# Fitting an antibody to a streptococcal XRE regulator

The surface this antibody covers is a patch of helices and adjoining loops on an XRE family transcriptional regulator from Streptococcus. It mixes hydrophobic side chains, charged groups and exposed backbone. All structures and changes in binding described here are predictions, not measurements.

Target sequence: MTKTAPNRIKALRKEAGLTQQALADHLGLNRQAISSWERGVNSLRVDHAEKVGQFFRVSAGYVLGLTMDKTDHGLRKR

Starting antibody variable domains: VH: QVQLVQSGAEVKKPGASVKVSCKASGYTFTSYYMQWVRQAPGQGLEWMGEINAYSGYTEYTENFKDRVTMTRDTSTSTVYMELSSLRSEDTAVYYCARLLPVTGFKDPEEVWGQGTLVTVSS VL: DIQMTQSPSSLSASVGDRVTITCGASENVYKLLNWYQQKPGKAPKLLIYGASNLEDGVPSRFSGSGSGTDFTLTISSLQPEDFATYYCQNNLPGYTTFGQGTKVEIK

Predicted complex (target, then binder):
């Protein structure tokens, strides 16, 4: 079974000990947005990946699942 | 080797400003946030704020938000902390320290600058 | 702001003692809690991150536990080099704060 990891939000959230509701509250989002991204139902946009990355102090590229390096900012464009 | 080297001690009068530098070496400067923490003589640690070296985004604690400015220069791998309207209670050692992601990183260690004594006296 | 309260403020102990320091948060900080050691004249040293994860190079006699609002640092058998001041730090982004410190002194 081969399944791409579309994003790393669930892993980051669980490592920090947050519920979906708690993460949503800190980001100013609703819980259903977090749930949709974690389940892969909706695409995670770059601007939301940047919000998540800023919270966890990781790059947006890592959040999006485009790199294994938590600090690789090569995918963020000005 | 990973190093943070801070500028030298400063003596200031009340009402002045001070700007402390923190030069990073031995790692990719833009990969990490930098925090500033101060410690008054005989007192505990006080967190002042942080800066994203990549984007320049800053967060400051409520106590300092009106008086502190943090900036970075990616061409020199240097972070600056400027504190204005100095008072005698601002006398402290000021530290910069590299921040890791909130969930931690296995390989990189947290590293601290050597500290900069700022003395505010009339 | 989130207040971080350490207990006790100071303690005296002998080499070999089990030492327990607590840190209480005024609001939920989840598992985003660090522990630091500081010796006089030196910068703080990270011991524990994420409430219970031991930083590389830190002796295994140090351990951390807790989540939410109640956290504990334990030194299972105090060594001479462990006499220092210990700080907890709430690492919740936007709310980062240190506790007031706990000084561990030789008895």
């Amino acid at each position: 079974m081969t399944k791409t990891a579309p994003n790393r939000i669930k892993a980051l959230r669980k490592e920090a000990g947050l519920t979906q509701q708690a993460l949503a509250d800190h980001l100013g989002l609703n819980r259903q947005a977090i749930s949709s991204w974690e389940r892969g139902v909706n695409s995670l946009r770059v601007d939301h990946a940047e919000k998540v990355g800023q919270f966890f102090r990781v790059s947006a590229g890592y959040v999006l699942g485009l790199t294994m390096d938590k600090t690789d900012h090569g995918l963020r464009k000005r | 080797q990973v190093q943070l080297v801070q500028s030298g001690a400063e003596v200031k009068k009340p009402g002045a400003s001070v700007k402390v530098s923190c030069k990073a070496s031995g790692y990719t400067f833009t990969s990490y946030y930098m925090q500033w923490v101060r410690q008054a003589p005989g007192q505990g640690l006080e967190w002042m704020g942080e800066i994203n070296a990549y984007s320049g985004y800053t967060e400051y604690t409520e106590n300092f938000k009106d008086r502190v400015t943090m900036t970075r220069d990616t061409s020199t791998s240097t972070v600056y902390m400027e504190l204005s309207s100095l008072r005698s209670e601002d006398t402290a050692v000021y530290y910069c320290a590299r921040l890791l992601p909130v969930t931690g990183f296995k390989d990189p260690e947290e590293v601290w600058g050597q500290g900069t004594l700022v003395t505010v006296s009339s | 702001d989130i207040q971080m309260t350490q207990s006790p403020s100071s303690l005296s102990a002998s080499v070999g003692d089990r030492v327990t320091i607590t840190c209480g948060a005024s609001e939920n900080v989840y598992k985003l809690l660090n522990w630091y050691q500081q010796k006089p004249g030196k910068a703080p040293k990270l011991l524990i991150y994420g409430a219970s994860n031991l930083e590389d190079g830190v002796p295994s006699r140090f351990s951390g536990s807790g989540s939410g609002t109640d956290f504990t640092l334990t030194i299972s058998s105090l060594q001479p080099e462990d006499f220092a001041t210990y700080y907890c730090q709430n690492n919740l982004p936007g709310y980062t704060t240190f506790g007031q410190g706990t000084k561990v002194e030789i008895k």

Numbering runs sequentially along each chain, not by an antibody scheme. Antibody residues are marked heavy-chain or light-chain, and all others belong to the target.

At the outset, target Arg57 forms a salt bridge with heavy-chain Glu50 and a hydrogen bond with light-chain Asn91. The third heavy-chain binding loop, CDR-H3, lies against Glu15, Phe56 and Lys70, while the light chain covers Ala16, His26 and Phe55. Each variant is built on, and compared with, the best design so far, called the working design.

## 1. Heavy-chain Ser31 and Thr103

Heavy-chain Ser31 touches Thr71, while heavy-chain Thr103 touches Ala16 and hydrogen-bonds to Glu15 and Lys70. What happens with phenylalanine in place of the serine and isoleucine in place of the threonine?

Predicted binding is about the same, so neither is kept. Phenylalanine's backbone adds a bond to His73. Isoleucine reaches Leu12 and Phe56 but loses the Glu15 bond, so gains and losses may cancel.

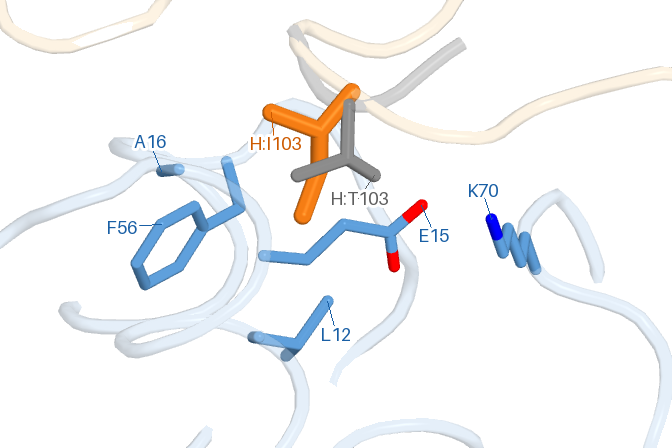
Isoleucine (orange) in place of heavy-chain Thr103 (gray), with target Leu12, Glu15, Phe56 and Lys70 (blue). The close-ups each come from a single predicted structure, whose polar contacts are dashed; the text goes by what most predictions agree on, which may be fewer bonds.

## 2. Heavy-chain Pro101 and light-chain Thr96

Heavy-chain Pro101 rests against Val58 and Lys70, and light-chain Thr96 grazes Arg57. How do valine and alanine, respectively, fare in their places?

The variant is predicted to bind far more weakly and is dropped. No reliable pose emerges to explain this, though proline's rigid ring may help shape CDR-H3.

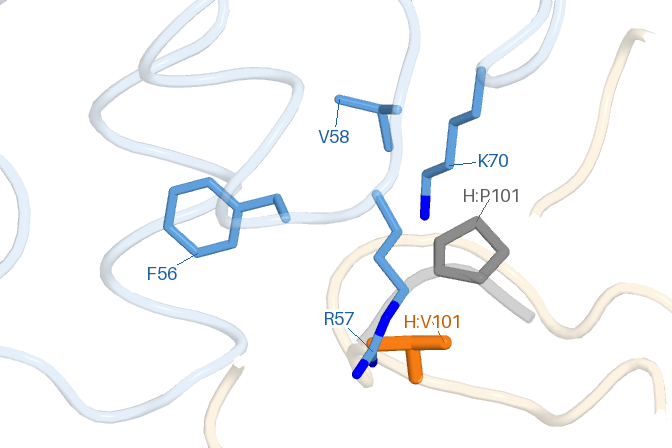
Valine in place of heavy-chain Pro101, overlaid on the earlier pose beside Val58 and Lys70.

## 3. Heavy-chain Thr103 and light-chain Pro93

What about tryptophan in place of heavy-chain Thr103, the partner of Glu15 and Lys70, with isoleucine in place of light-chain Pro93, which meets Phe55?

Much weaker binding is predicted, and the working design stands. The new contacts are too uncertain to read, but excess bulk or altered loop shape could be responsible.

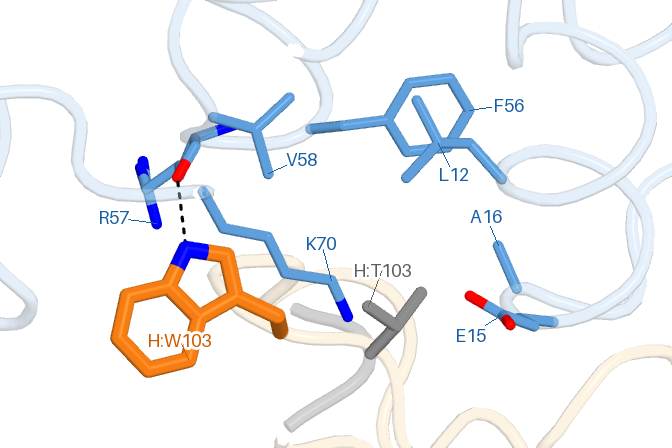
Tryptophan in place of heavy-chain Thr103, with Glu15, Phe56 and Lys70.

## 4. Heavy-chain Leu99 and light-chain Tyr30

Heavy-chain Leu99 flanks Arg57. Light-chain Tyr30 covers Gly17, Leu18 and Ala22 and hydrogen-bonds to His26. What follows from tyrosine in place of the former and phenylalanine in place of the latter?

This pair is predicted to bind more weakly and is discarded. The Arg57 contact survives, but phenylalanine, lacking a hydroxyl, loses His26. Heavy-chain Thr103 also loses its Glu15 bond and Ala16 contact, so either site may contribute.

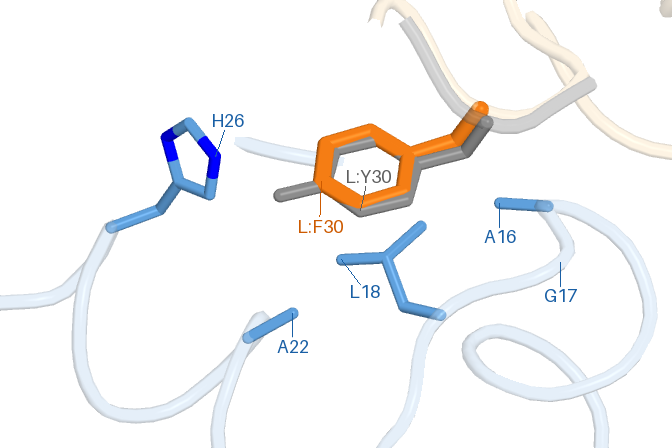
Phenylalanine in place of light-chain Tyr30, with Gly17, Leu18, Ala22 and His26.

## 5. Heavy-chain Tyr54 and Gly104

Heavy-chain Tyr54 lies against His73 and bonds to its backbone, while the backbone of heavy-chain Gly104 bonds to Lys70. What if glutamine and tryptophan, respectively, take their places?

Predicted binding weakens, and both are left behind. Glutamine touches Asp72 instead, and tryptophan only brushes Glu15 and Lys70. The lost hydrogen bonds are a likely cause.

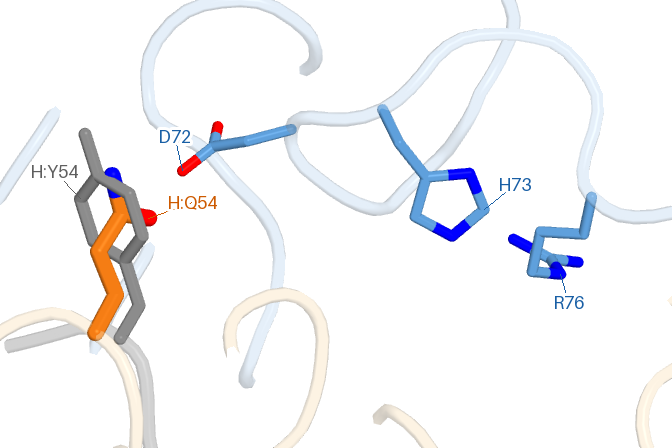
Glutamine in place of heavy-chain Tyr54, with Asp72, His73 and Arg76.

## 6. Light-chain Leu32 and Asn91

How does the interface respond to valine in place of light-chain Leu32, which touches Ala16, and aspartate in place of light-chain Asn91, which bonds to Arg57?

The variant is predicted to bind more weakly and is set aside. Valine still meets Ala16, and aspartate forms a salt bridge with Arg57. Since heavy-chain Glu50 already pairs with that arginine, another charge may not repay the cost of shedding water.

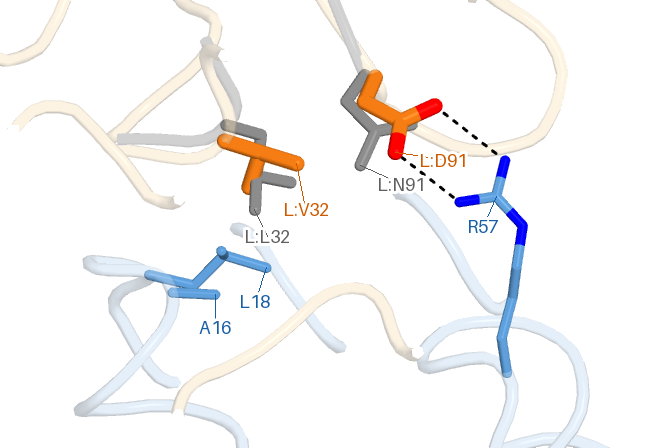
Valine and aspartate in place of light-chain Leu32 and Asn91, with Ala16, Leu18 and Arg57.

## 7. Heavy-chain Val102

Heavy-chain Val102 sits against Phe56 and Arg57, bonding backbone to backbone with Phe56. What does isoleucine do in its place?

Predicted binding hardly moves, so valine stays. Isoleucine preserves the bond and reaches Phe55, a gain perhaps offset as heavy-chain Thr103 leaves Ala16.

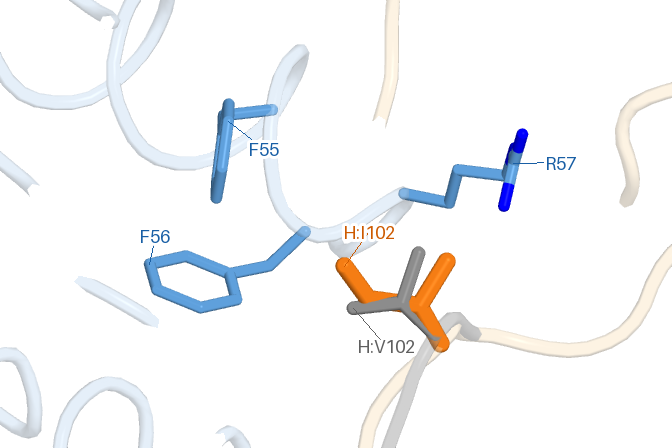
Isoleucine in place of heavy-chain Val102, with Phe55, Phe56 and Arg57.

## 8. Light-chain Leu92

What is the effect of arginine in place of light-chain Leu92, which nestles against His26 and Phe55?

The antibody is predicted to bind more weakly, so leucine remains. Arginine keeps His26 but loses Phe55, suggesting that this aromatic patch prefers a hydrophobic partner.

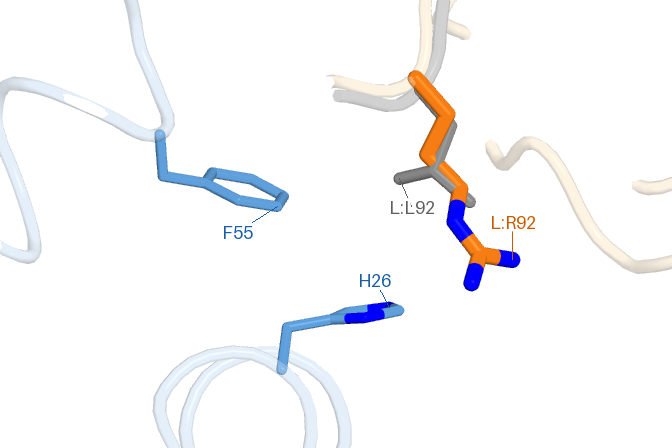
Arginine in place of light-chain Leu92, with His26 and Phe55.

## 9. Heavy-chain Tyr57

Heavy-chain Tyr57 leans on target Gln54. How does lysine fare in its place?

Predicted binding is similar, and the mutation is not adopted. Lysine hydrogen-bonds to Gln54, apparently an even trade for the ring's contact.

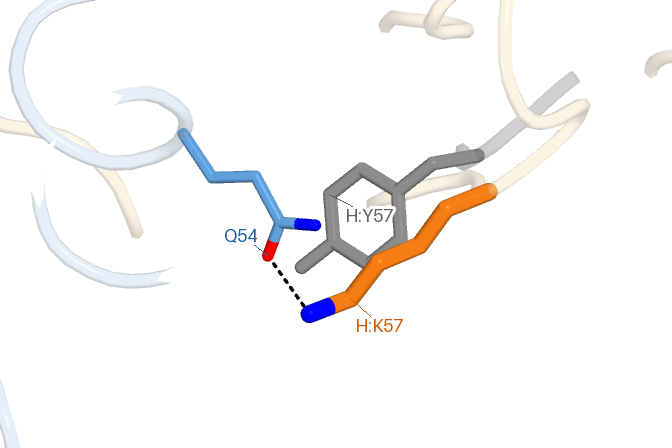
Lysine in place of heavy-chain Tyr57, with Gln54.

## 10. Heavy-chain Ser31

What comes of asparagine in place of heavy-chain Ser31, beside Thr71?

The prediction is essentially unchanged, and serine stays. Asparagine adds a hydrogen bond to Thr71, which may merely replace one with water.

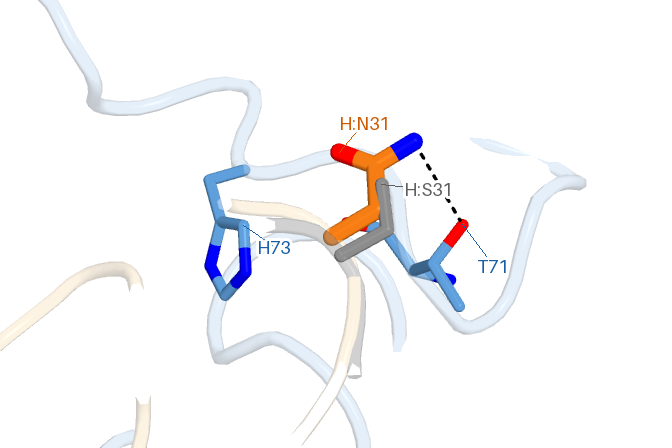
Asparagine in place of heavy-chain Ser31, with Thr71 and His73.

## 11. Heavy-chain Leu99 and light-chain Leu32

What happens with tryptophan in place of heavy-chain Leu99, against Arg57, and valine in place of light-chain Leu32, against Ala16?

The variant is predicted to bind far more weakly and is dropped. Tryptophan extends to Thr71, and the backbone of light-chain Asn91 gains a bond to Arg57. However, valine scarcely reaches Ala16 and heavy-chain Pro101 loses Val58, perhaps because the large ring displaces its neighbors.

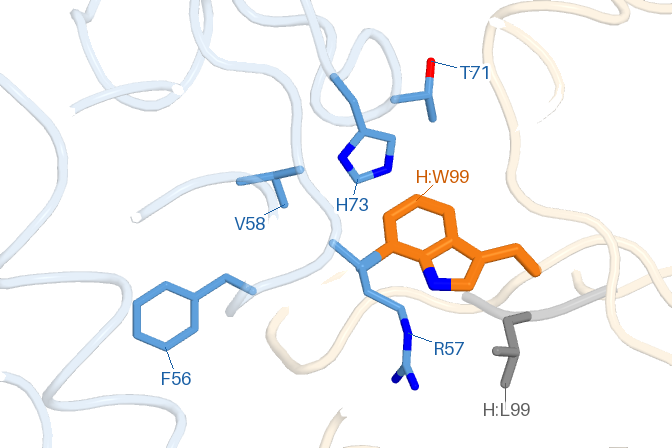
Tryptophan in place of heavy-chain Leu99, with Arg57, Val58 and Thr71.

## 12. Heavy-chain Tyr33

Heavy-chain Tyr33 also borders Arg57. What does histidine do in its place?

This variant is predicted to bind more tightly and becomes the working design. Histidine retains the contact, while heavy-chain Ser31 gains a hydrogen bond to the Thr71 backbone and heavy-chain Asn52 gains one to Gln54. The smaller ring may let these neighbors settle closer.

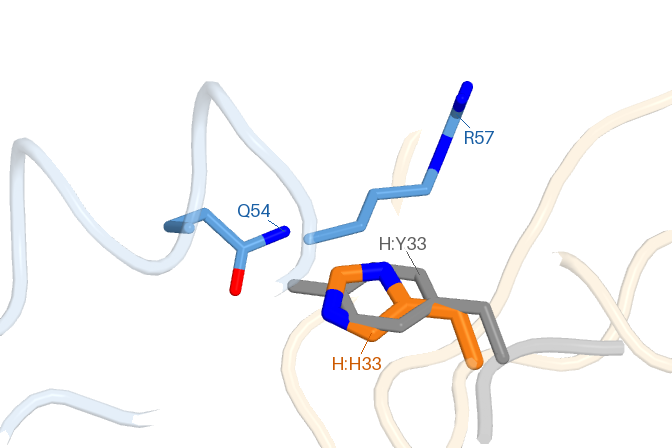
Histidine in place of heavy-chain Tyr33, with Gln54 and Arg57.

## 13. Heavy-chain Ser55 and light-chain Lys31

Heavy-chain Ser55 skims Gln54. Light-chain Lys31 touches Ala16 and Gly17, bonding backbone to backbone with Ala16. What if asparagine and arginine, respectively, take their places?

Predicted binding holds level, and neither is retained. Asparagine bonds to Gln54 without evident benefit. Arginine repeats lysine's contacts, probably because they rely largely on backbone.

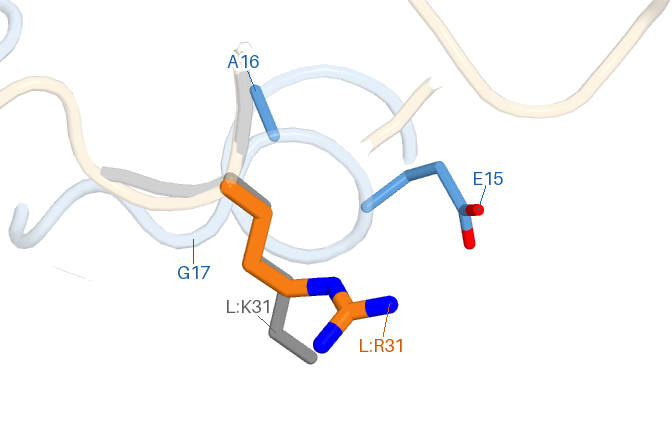
Arginine in place of light-chain Lys31, with Glu15, Ala16 and Gly17.

## 14. Heavy-chain Thr103 and Pro108

Heavy-chain Thr103 now rests against Glu15, Ala16 and Phe56, while heavy-chain Pro108 has no lasting target contact. What about asparagine in place of the threonine and aspartate in place of the proline?

Tighter binding is predicted, and both join the working design. Asparagine touches Glu15 and hydrogen-bonds to the Leu12 backbone, and light-chain Leu32 reaches Phe55. The new bond is a plausible reason, but aspartate, despite making no steady contact, could act through loop shape or charge.

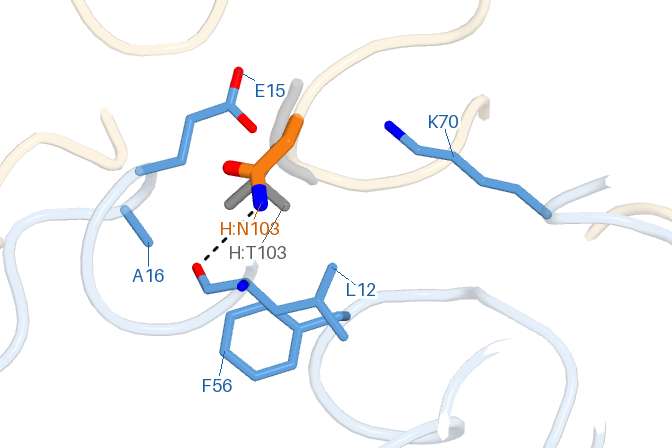
Asparagine in place of heavy-chain Thr103, with Leu12, Glu15, Ala16 and Phe56.

## 15. Heavy-chain Val102 and light-chain Pro93

What follows from aspartate in place of heavy-chain Val102, the backbone partner of Phe56, and tryptophan in place of light-chain Pro93, against Phe55?

Predicted binding is far weaker, so both are discarded. The antibody shifts, leaving tryptophan against Gln54, Phe55 and Arg57 and aspartate just brushing Glu15. Despite new light-chain bonds to Arg57, CDR-H3 loses those to Leu12, Phe56 and Lys70. Charge at a hydrophobic site, added bulk or both may force the move.

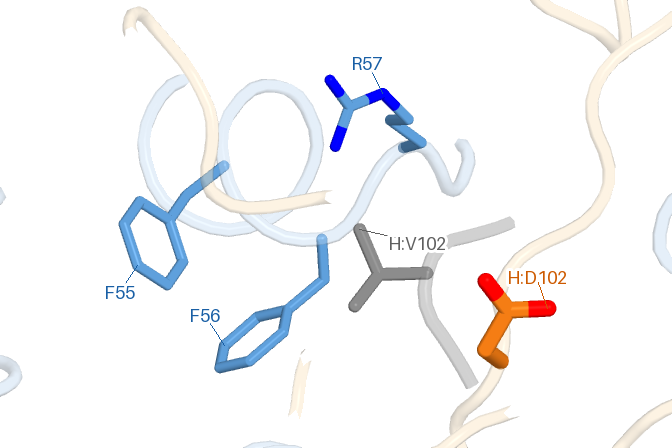
Aspartate in place of heavy-chain Val102, with Phe55, Phe56 and Arg57.

## 16. Heavy-chain Leu99 and light-chain Asn91

Both residues contact Arg57. How does the antibody fare with valine in place of heavy-chain Leu99 and glycine in place of light-chain Asn91?

It is predicted to bind more weakly, and the working design stands. Valine still touches Arg57, but glycine gives up the hydrogen bond, and light-chain Leu32 leaves Phe55. A looser hold on the arginine may be the cause.

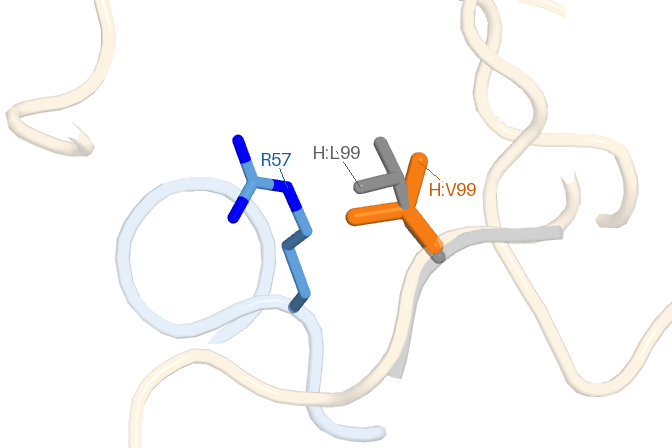
Valine in place of heavy-chain Leu99, with Arg57.

## 17. Heavy-chain Val102 and Phe105

Heavy-chain Val102 meets Phe56 and Arg57, and heavy-chain Phe105 covers Lys70 and Thr71. What do isoleucine and asparagine, respectively, do in their places?

The variant is predicted to bind more tightly, and both are carried forward. Isoleucine keeps the Phe56 contact and backbone bond, while asparagine hardly reaches the target. Light-chain Tyr30 loses His26 and light-chain Leu32 loses Phe55, so contacts do not explain the gain. Isoleucine alone is neutral in variant 7, suggesting a role for asparagine or for the combination with intervening mutations.

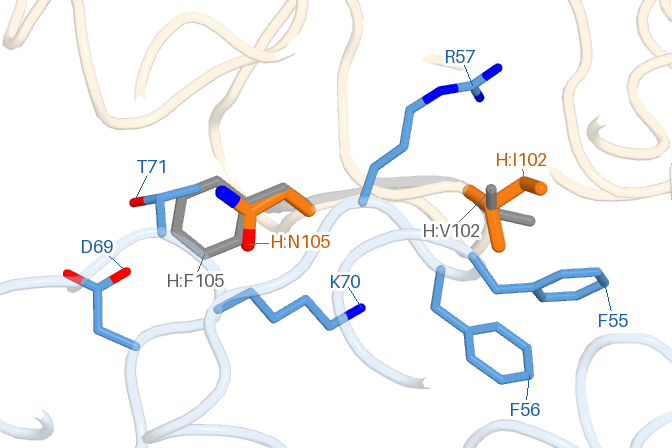
Isoleucine and asparagine in place of heavy-chain Val102 and Phe105, with Phe56, Arg57, Lys70 and Thr71.

## 18. Heavy-chain Gly104 and light-chain Tyr30

What happens with leucine in place of heavy-chain Gly104, whose backbone bonds to Lys70, and aspartate in place of light-chain Tyr30, which spans Gly17, Leu18 and Ala22?

Much weaker binding is predicted, and neither is kept. Leucine makes no stable contact, aspartate retains only Leu18, and light-chain Lys31 loses Ala16 and Gly17. Glycine's flexibility and tyrosine's broad ring may each help seat their loops.

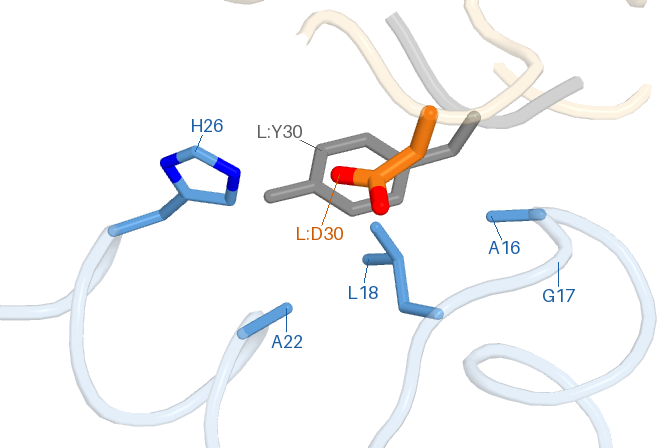
Aspartate in place of light-chain Tyr30, with Gly17, Leu18 and Ala22.

## What this target wants from a binder

The best design is variant 17, predicted to bind far more tightly than the start. It carries heavy-chain His33, Ile102, Asn103, Asn105 and Asp108, with the light chain unchanged.

Final sequence: VH: QVQLVQSGAEVKKPGASVKVSCKASGYTFTSYHMQWVRQAPGQGLEWMGEINAYSGYTEYTENFKDRVTMTRDTSTSTVYMELSSLRSEDTAVYYCARLLPINGNKDDEEVWGQGTLVTVSS VL: DIQMTQSPSSLSASVGDRVTITCGASENVYKLLNWYQQKPGKAPKLLIYGASNLEDGVPSRFSGSGSGTDFTLTISSLQPEDFATYYCQNNLPGYTTFGQGTKVEIK

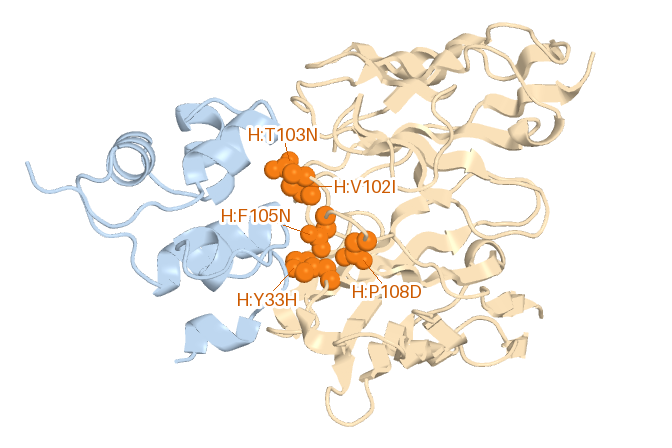
The final complex, with the target pale blue, the antibody pale orange and mutated side chains as orange spheres.

The predictions favor surrounding target Arg57 with an acid at heavy-chain 50, leucine at heavy-chain 99, a neutral amide at light-chain 91 and histidine's compact ring at heavy-chain 33. In CDR-H3, they favor proline at 101, valine or isoleucine at 102, asparagine at 103 and glycine at 104, an arrangement that hydrogen-bonds to Phe56, Leu12 and Lys70. On the light chain, they favor tyrosine at 30 over target Leu18, leucine at 32 against target Ala16, and leucine and proline at 92 and 93 against target Phe55.

They disfavor arginine at light-chain 92, large side chains at heavy-chain 99 and 104, and aspartate at heavy-chain 102 or light-chain 30 and 91. Most of these preferences come from paired mutations, so individual effects remain uncertain. Overall, predicted binding rewards keeping the loops seated and their backbone bonds intact more reliably than adding another contact.